The target is a MarR family winged helix-turn-helix transcriptional regulator from Paenibacillus.

Target sequence: MTRRKRVDRIQKQDIHHIYNMYNVLGRRWMTDWNKRTTMNVPHTHFMALEILELEGPQRATVLANTLAITSGGVTVMTDKLVKNELVKRVMQEDDRRVVMLEITEKGRAVLFELQEQRTIMIDDLMKDLTESEVQELLRIYKKLLDAHQD

Starting minibinder sequence: SSKREIIARLKREAERLKELLRIIYKLMAEERSSSDDDDDSGDGILFIAYQFISGFYDLVKRRIRELEAEL

The two are predicted to dock like this:
Amino acid sequence: MTRRKRVDRIQKQDIHHIYNMYNVLGRRWMTDWNKRTTMNVPHTHFMALEILELEGPQRATVLANTLAITSGGVTVMTDKLVKNELVKRVMQEDDRRVVMLEITEKGRAVLFELQEQRTIMIDDLMKDLTESEVQELLRIYKKLLDAHQD
Amino acid sequence: SSKREIIARLKREAERLKELLRIIYKLMAEERSSSDDDDDSGDGILFIAYQFISGFYDLVKRRIRELEAEL
């Protein structure tokens, strides 16, 4: 085995370990989220509120695609968000047949509380890292996201 | 003051993180349309990137609010 082939094999083992560690961290994150949330807001509903805050009003089909849920699932989610007054249905100004979903002020208050919960969880996750290590992780993620965007 | 300069820098960082979040959401939508594996619910690498970047976005926003409250 040449030196180049051995280096390639070692690099593949490191990538496999990183992938496994990502999976472990993801499972711990979801478990911790479910234990901490006192508002009984599913994580997909939280993400829907965040998308609506970031992007403004959206069609339900756009949310379904972004959140990777079925058309039936987005209908159930939307009905619940509207019933709880976190989201409202509005008609598009230029085409009244198009129904859009818009976050309400009550929805923004709920979103803020859930984002504060996420802040606590990421603080706890990162507590053993130095500021320099955190900044390096941010740099690495940005580099990977930029490379795969194109 | 130096505090106002720190706030301005953090606001620029928050905007960068917000843009990264938008990119992650677009990639999630693209992954859904091409993925056949439903057994890895909640465990994808893209979901981990989401949690990390969104968490930092929240931390930076919180820090901005704390510093502004001190002015």
């Amino acid at each position: 085995m040449t030196r180049r082939k051995r280096v390639d094999r070692i690099q593949k083992q490191d990538i496999h370990h990183i992938y496994n560690m990502y999976n472990v961290l993801g499972r711990r994150w979801m478990t911790d989220w479910n234990k901490r949330t006192t508002m009984n807001v599913p994580h997909t509903h939280f993400m829907a509120l965040e998308i609506l805050e970031l992007e403004g009003p959206q069609r339900a089909t756009v949310l379904a695609n972004t959140l990777a849920i079925t058309s039936g699932g987005v209908t159930v989610m939307t009905d619940k968000l509207v019933k709880n007054e976190l989201v409202k249905r509005v008609m598009q100004e230029d085409d009244r047949r198009v129904v859009m979903l818009e976050i309400t002020e009550k929805g923004r208050a709920v979103l803020f509380e859930l984002q504060e919960q996420r802040t606590i969880m990421i603080d706890d996750l990162m507590k053993d890292l130095t500021e320099s290590e955190v900044q390096e992780l941010l740099r690495i993620y940005k580099k990977l996201l930029d490379a795969h965007q194109d | 003051s130096s505090k106002r300069e720190i706030i301005a820098r953090l606001k620029r960082e928050a905007e960068r993180l917000k843009e990264l979040l938008r990119i992650i959401y677009k990639l999630m939508a693209e992954e859904r349309s091409s993925s056949d594996d439903d057994d890895d619910s909640g465990d994808g690498i893209l979901f981990i990137a989401y949690q990390f970047i969104s968490g930092f976005y929240d931390l930076v926003k919180r820090r901005i609010r704390e510093l502004e409250a001190e002015l």

All structures and binding outcomes described here are computational predictions, and none has been tested by experiment.

The first variant combines F47N and D58L in the binder's second helix, and predicted binding is reduced. In the starting design, F47 rests against target M30 and H43, while D58 forms a salt bridge with target R118. The variant cannot be placed reliably on the target. Losing either the aromatic ring or the charge could be responsible.

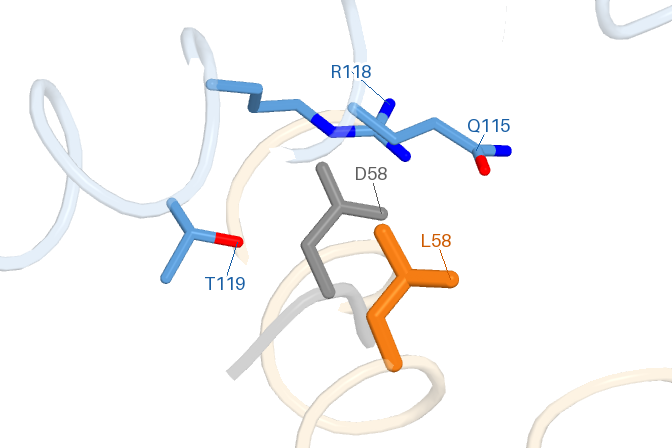
D58L is shown with target Q115, R118 and T119; in the close-ups, the old side chain is gray, the new one orange and the target's residues blue. In every panel, a dashed line is a polar contact in that particular model; only those that persist from model to model count as bonds in the text.

Pairing R22E with F47Y gives a variant predicted to bind more weakly than the starting design. R22E, in the first helix, puts a negative charge where arginine formed a salt bridge with target E55, and F47Y adds a hydroxyl to the ring beside target M30 and H43. Repulsion from E55 is plausible, but the pose is uncertain and the two effects cannot be separated.

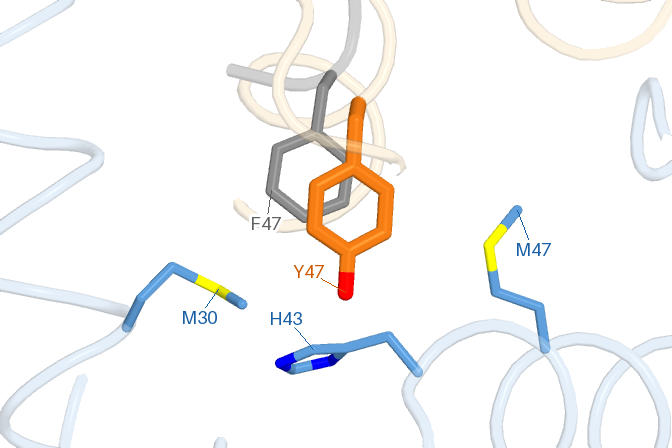
F47Y is shown with target M30, H43 and M47.

With D39P, in the loop between the binder's helices, predicted binding is essentially unchanged. The aspartate has no lasting contact with the target, whereas proline meets target T44 and I69 and hydrogen bonds to T44 through its backbone. Hydrogen bonds to target L54 and Q115 disappear elsewhere, perhaps offsetting the gain. The starting design remains the running best.

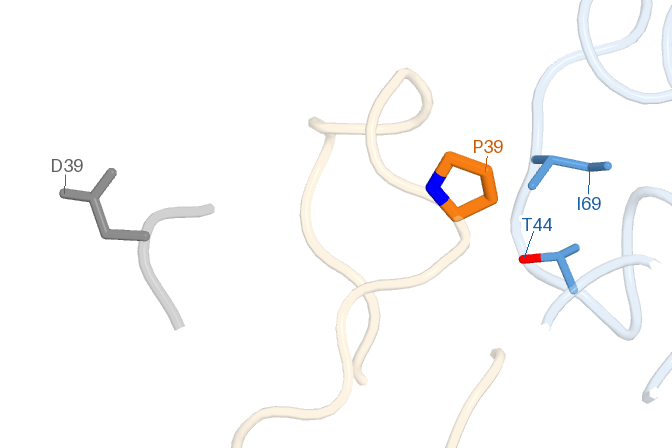
D39P is shown with target T44 and I69, with the old binder laid onto the new pose.

S54A, in the second helix, is computed to be strongly favorable and becomes the running best. Serine hydrogen bonds to target R118; alanine gives up that bond but stays against the same residue. Binder L20 and F47 also gain contacts with target L145 and W29, respectively. Alanine's higher helix propensity, or the removal of a hydroxyl that is costly to bury, may outweigh the lost bond.

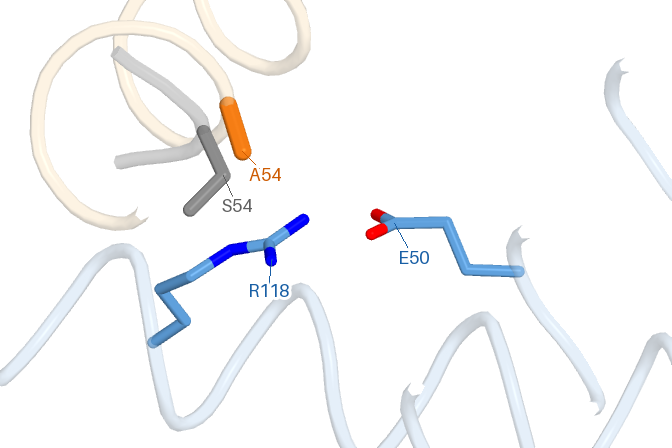
S54A is shown with target E50 and R118.

Adding G55V greatly improves predicted binding, and this mutation too is carried forward. Glycine only grazes target R118 and I122, while valine sits firmly against both and against T119. Binder R16 also gains a salt bridge with target D146. The likely explanation is that valine fills space that glycine leaves empty, burying nonpolar surface.

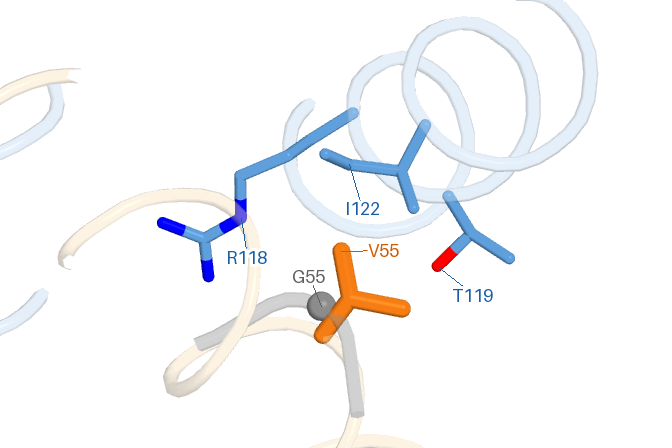
G55V is shown with target R118, T119 and I122.

The F52W variant is predicted to bind much more weakly than the running best. Phenylalanine occupies a hydrophobic pocket formed by target M126, V134, L137, L138 and Y141. Tryptophan reaches I122 and L125 but leaves V134 and L138, and binder I48 and Q51 lose contacts nearby. The larger ring appears to fit poorly and disturb its neighbors.

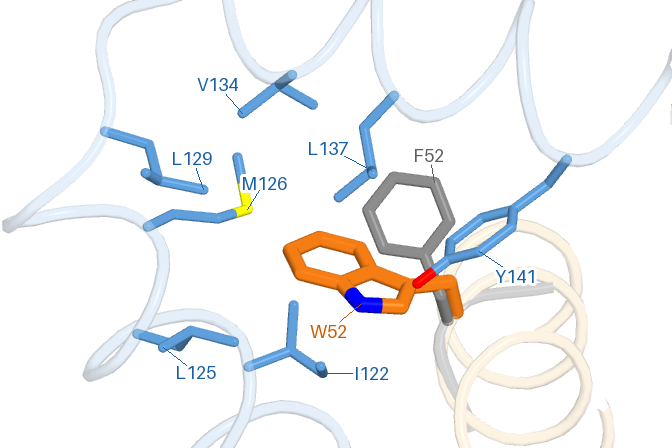
F52W is shown with target I122, L125, M126, L129, V134, L137 and Y141.

Y50D is predicted to be strongly deleterious. The binder's tyrosine lies against target M47 and E50 and hydrogen bonds to both E50 and R118. No dependable pose emerges with aspartate, which is probably too short to replace these interactions and would bring a negative charge toward E50.

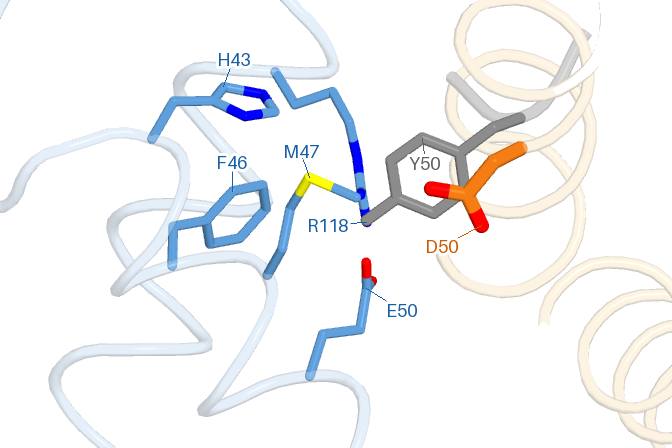
Y50D is shown with target H43, F46, M47, E50 and R118.

At the next position, Q51E sharply reduces predicted binding. Glutamine sits between target W29 and I122 and hydrogen bonds to H43. The variant's placement is unresolved, but since glutamate has nearly the same shape, the likely cause is a charge in largely nonpolar surroundings, or the loss of the amide's hydrogen bond donor.

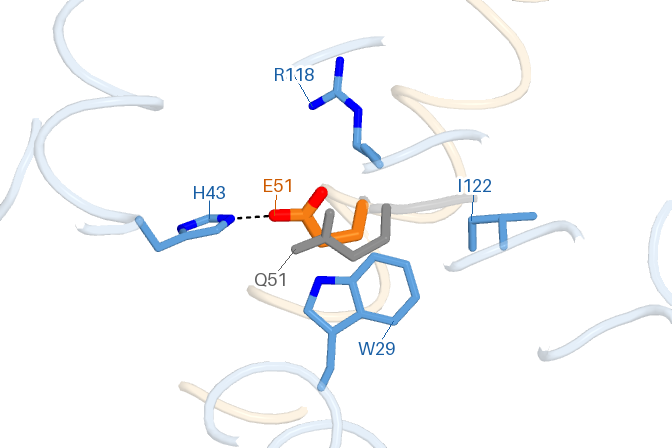
Q51E is shown with target W29, H43, R118 and I122.

I23V, in the first helix, is predicted to be neutral and is not retained. Isoleucine touches Q149 at the target's C-terminus, and valine touches both Q149 and H148. This peripheral site seems indifferent to the loss of a methyl group.

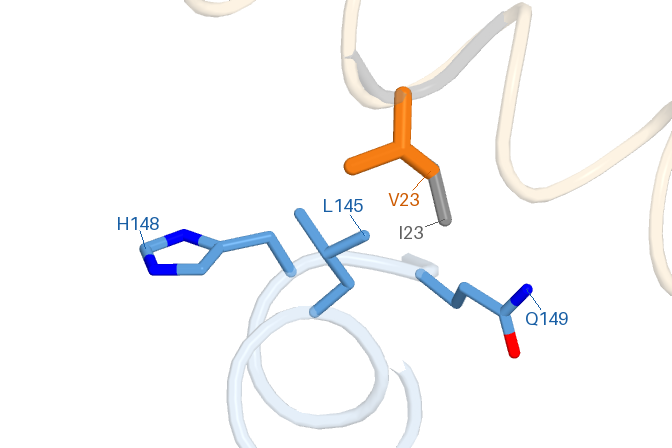
I23V is shown with target L145, H148 and Q149.

Y50R is computed to be highly unfavorable. Arginine could in principle pair with target E50, but it would also approach the positive R118, and it lacks the ring that covers M47. No reliable complex is obtained. Together with Y50D, this suggests that the site prefers an uncharged side chain able to hydrogen bond with both partners.

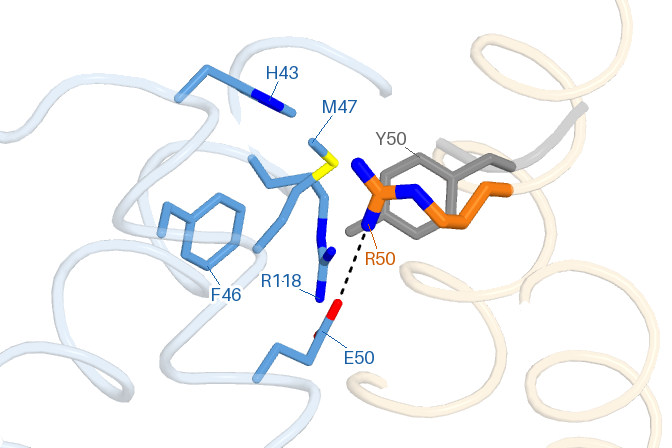
Y50R is shown with target H43, F46, M47, E50 and R118.

The variant carrying A49L, in the second helix, is predicted to bind more weakly. Alanine contacts target Y141, yet the larger leucine makes no consistent contact at all. Binder E13 and L20 lose their interactions with target K142, and I23 leaves Q149. Leucine's branched shape may sit awkwardly here and shift the surrounding interface.

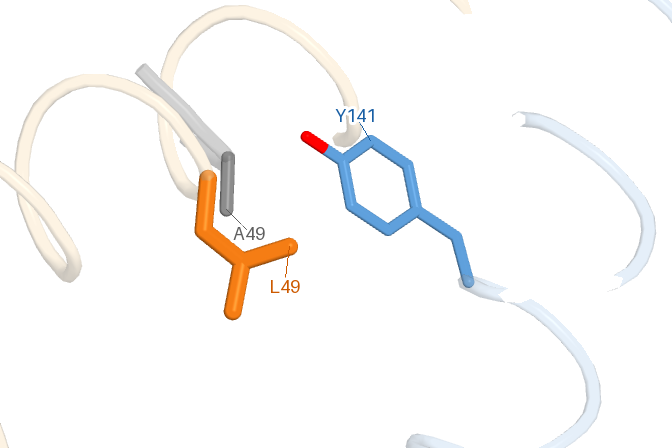
A49L is shown with target Y141.

When Y25R and D58T are introduced together, predicted binding is about the same. On the first helix, arginine keeps the tyrosine's contacts with target I51 and T66, loses M47, and exchanges a hydrogen bond to E50 for a salt bridge with E55. Threonine gives up the aspartate's salt bridge with target R118 but also removes a negative charge near E50. These gains and losses may cancel, and neither mutation is kept.

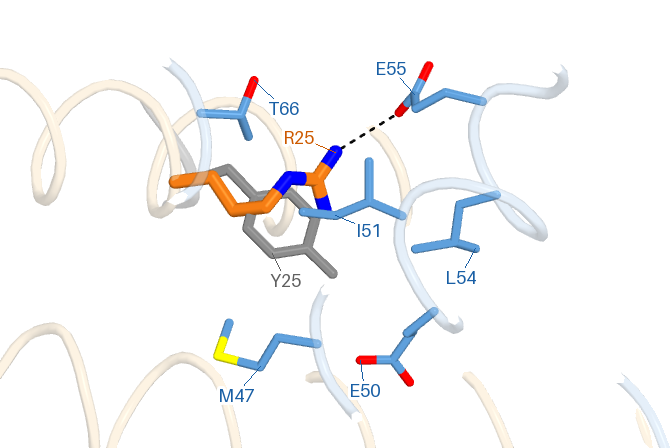
Y25R is shown with target M47, E50, I51, L54, E55 and T66.

The combination of D43K and Q51R is predicted to be severely deleterious, and its pose is uncertain. Binder D43, in the loop, only brushes target Y19 and N23, whereas Q51 is engaged with target W29, H43 and I122. Placing a long, charged arginine there is the more likely cause, consistent with Q51E, although the lysine may contribute.

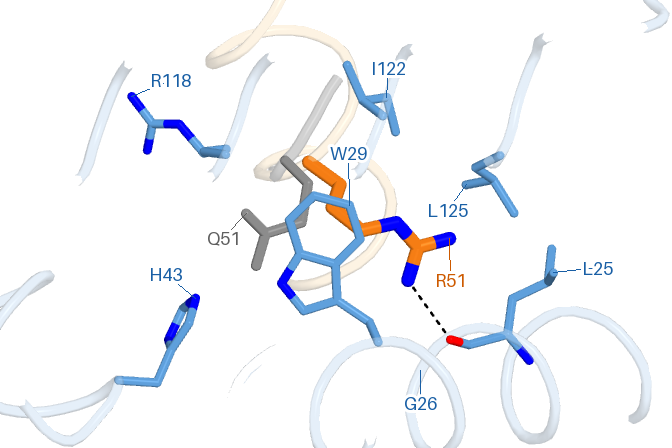
Q51R is shown with target L25, G26, W29, H43, R118, I122 and L125.

I24L with Y25W leaves predicted binding effectively unchanged, so the running best stands. Leucine retains the isoleucine's contact with target L145. Tryptophan loses target M47 and the hydrogen bond to E50, but spreads across I51, L54, E55 and T66. Position 25 seems to accept different large side chains that reach this surface.

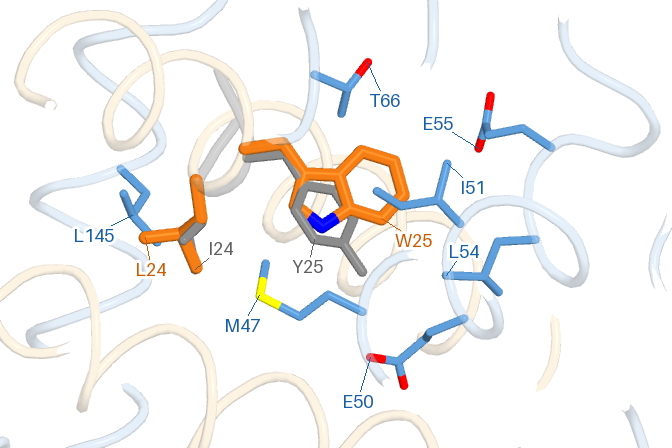
Y25W and I24L are shown with target M47, E50, I51, L54, E55, T66 and L145.

With F47A alone, predicted binding is greatly reduced. In the running best, the phenylalanine nestles among target G26, W29, M30 and H43, and alanine holds none of these contacts. The hydrogen bonds from binder Y25 to target E50 and from binder Y50 to target R118 also disappear. The ring therefore appears to anchor the second helix and help position other side chains.

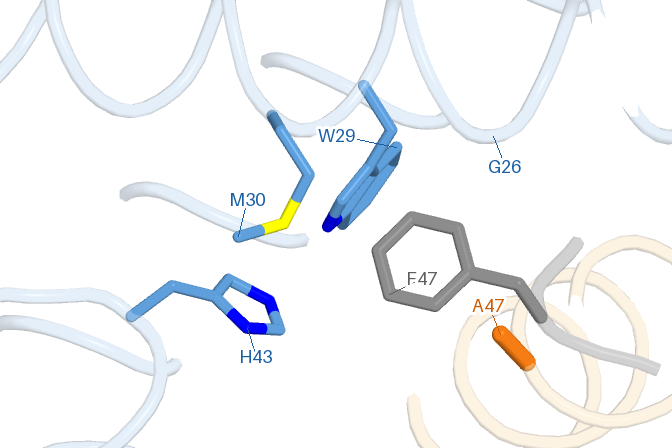
F47A is shown with target G26, W29, M30 and H43.

R32K, in the first helix, is computed to be neutral and is set aside. Both side chains lie against A68 in a target loop, suggesting that either long, basic residue serves at this edge of the interface.

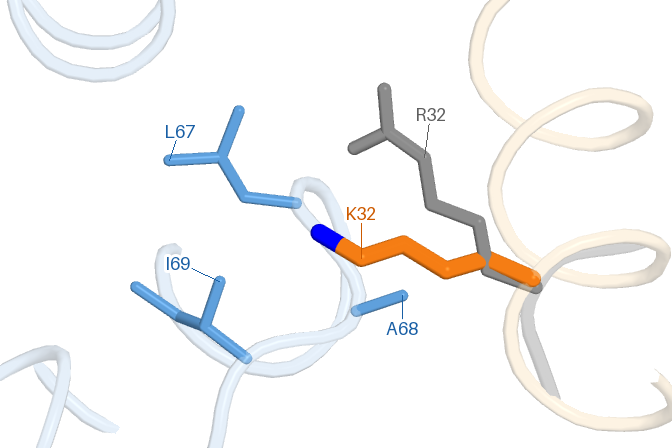
R32K is shown with target L67, A68 and I69.

The variant combining S33R and A49M is predicted to bind more tightly and becomes the running best. Where serine has no stable contact, arginine hydrogen bonds to the backbone of target N65. Methionine keeps the alanine's contact with target Y141 and extends to L145. Its flexible, unbranched chain may fit where leucine does not, but the improvement cannot be assigned to either mutation alone.

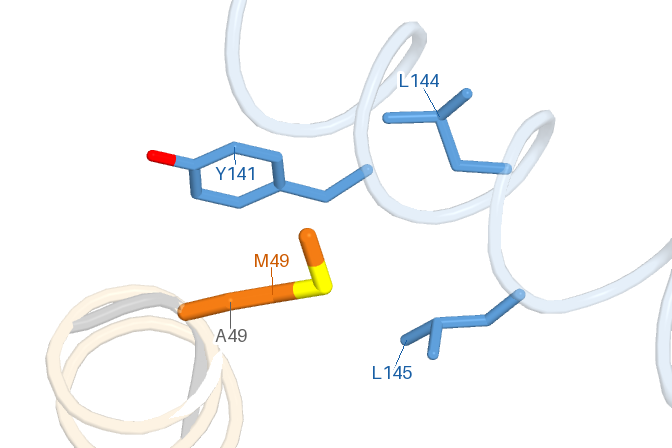
A49M is shown with target Y141, L144 and L145.

Y50L together with R62N is computed to be unfavorable. Leucine makes only marginal contact with target M47 and cannot form the tyrosine's hydrogen bonds to E50 and R118. Asparagine, late in the second helix, loses the arginine's salt bridge with target E116. Either loss could matter, though the result agrees with the earlier substitutions of Y50.

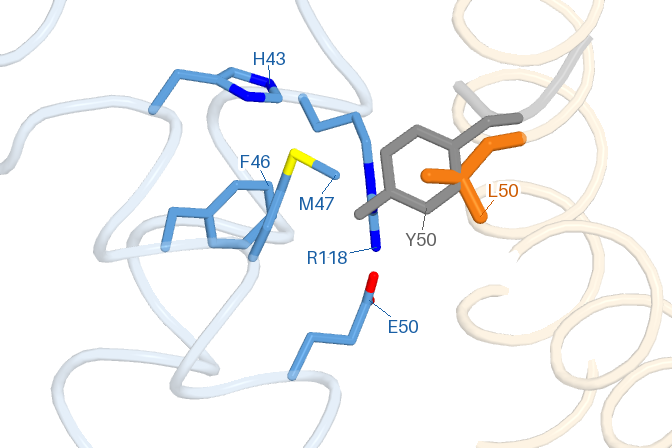
Y50L is shown with target H43, F46, M47, E50 and R118.

With Y25T, predicted binding is reduced. Tyrosine spans target M47, I51, L54 and T66 and hydrogen bonds to E50, while threonine scarcely reaches T66. Binder R33, Y50 and Q51 also lose hydrogen bonds to the target. Since the arginine and tryptophan variants are tolerated, reach probably matters more here than the particular bond to E50.

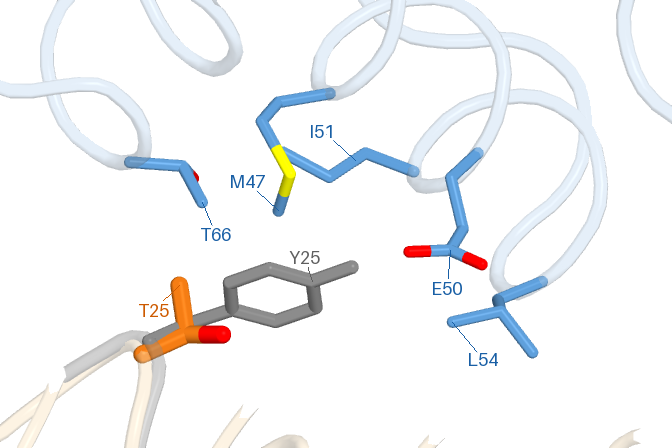
Y25T is shown with target M47, E50, I51, L54 and T66.

The best design overall carries S33R, A49M, S54A and G55V. Its interface is modelled with confidence, and it is predicted to bind much more tightly than the starting design.

Final sequence: SSKREIIARLKREAERLKELLRIIYKLMAEERRSSDDDDDSGDGILFIMYQFIAVFYDLVKRRIRELEAEL

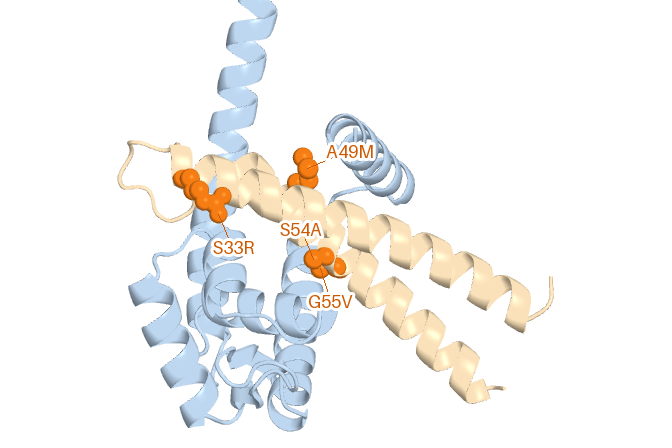
The final complex is shown with the target in pale blue, the binder in pale orange and the side chains that differ from the start as orange spheres.

The predictions favor a binder whose second helix carries the core of the interface. This helix needs phenylalanine at position 47, against target W29, M30 and H43, and at position 52, in the pocket around M126, L138 and Y141. Between them, tyrosine at 50 bridges target E50 and R118, and uncharged glutamine at 51 hydrogen bonds to H43. The largest predicted gains come from small nonpolar residues facing target R118: alanine at 54 and valine at 55, the latter also reaching T119 and I122.

On the first helix, the predictions favor a large side chain at position 25 that reaches target I51 and T66, while conservative changes at 23, 24 and 32 make little difference. Arginine at 33 and methionine at 49 are favored as a pair. The salt bridges from binder R22, D58 and R62 to target E55, R118 and E116, respectively, remain in the final design, though none is tested alone. The changes to avoid are a charge at 50 or 51, a small residue at 25 or 47, tryptophan at 52 and leucine at 49.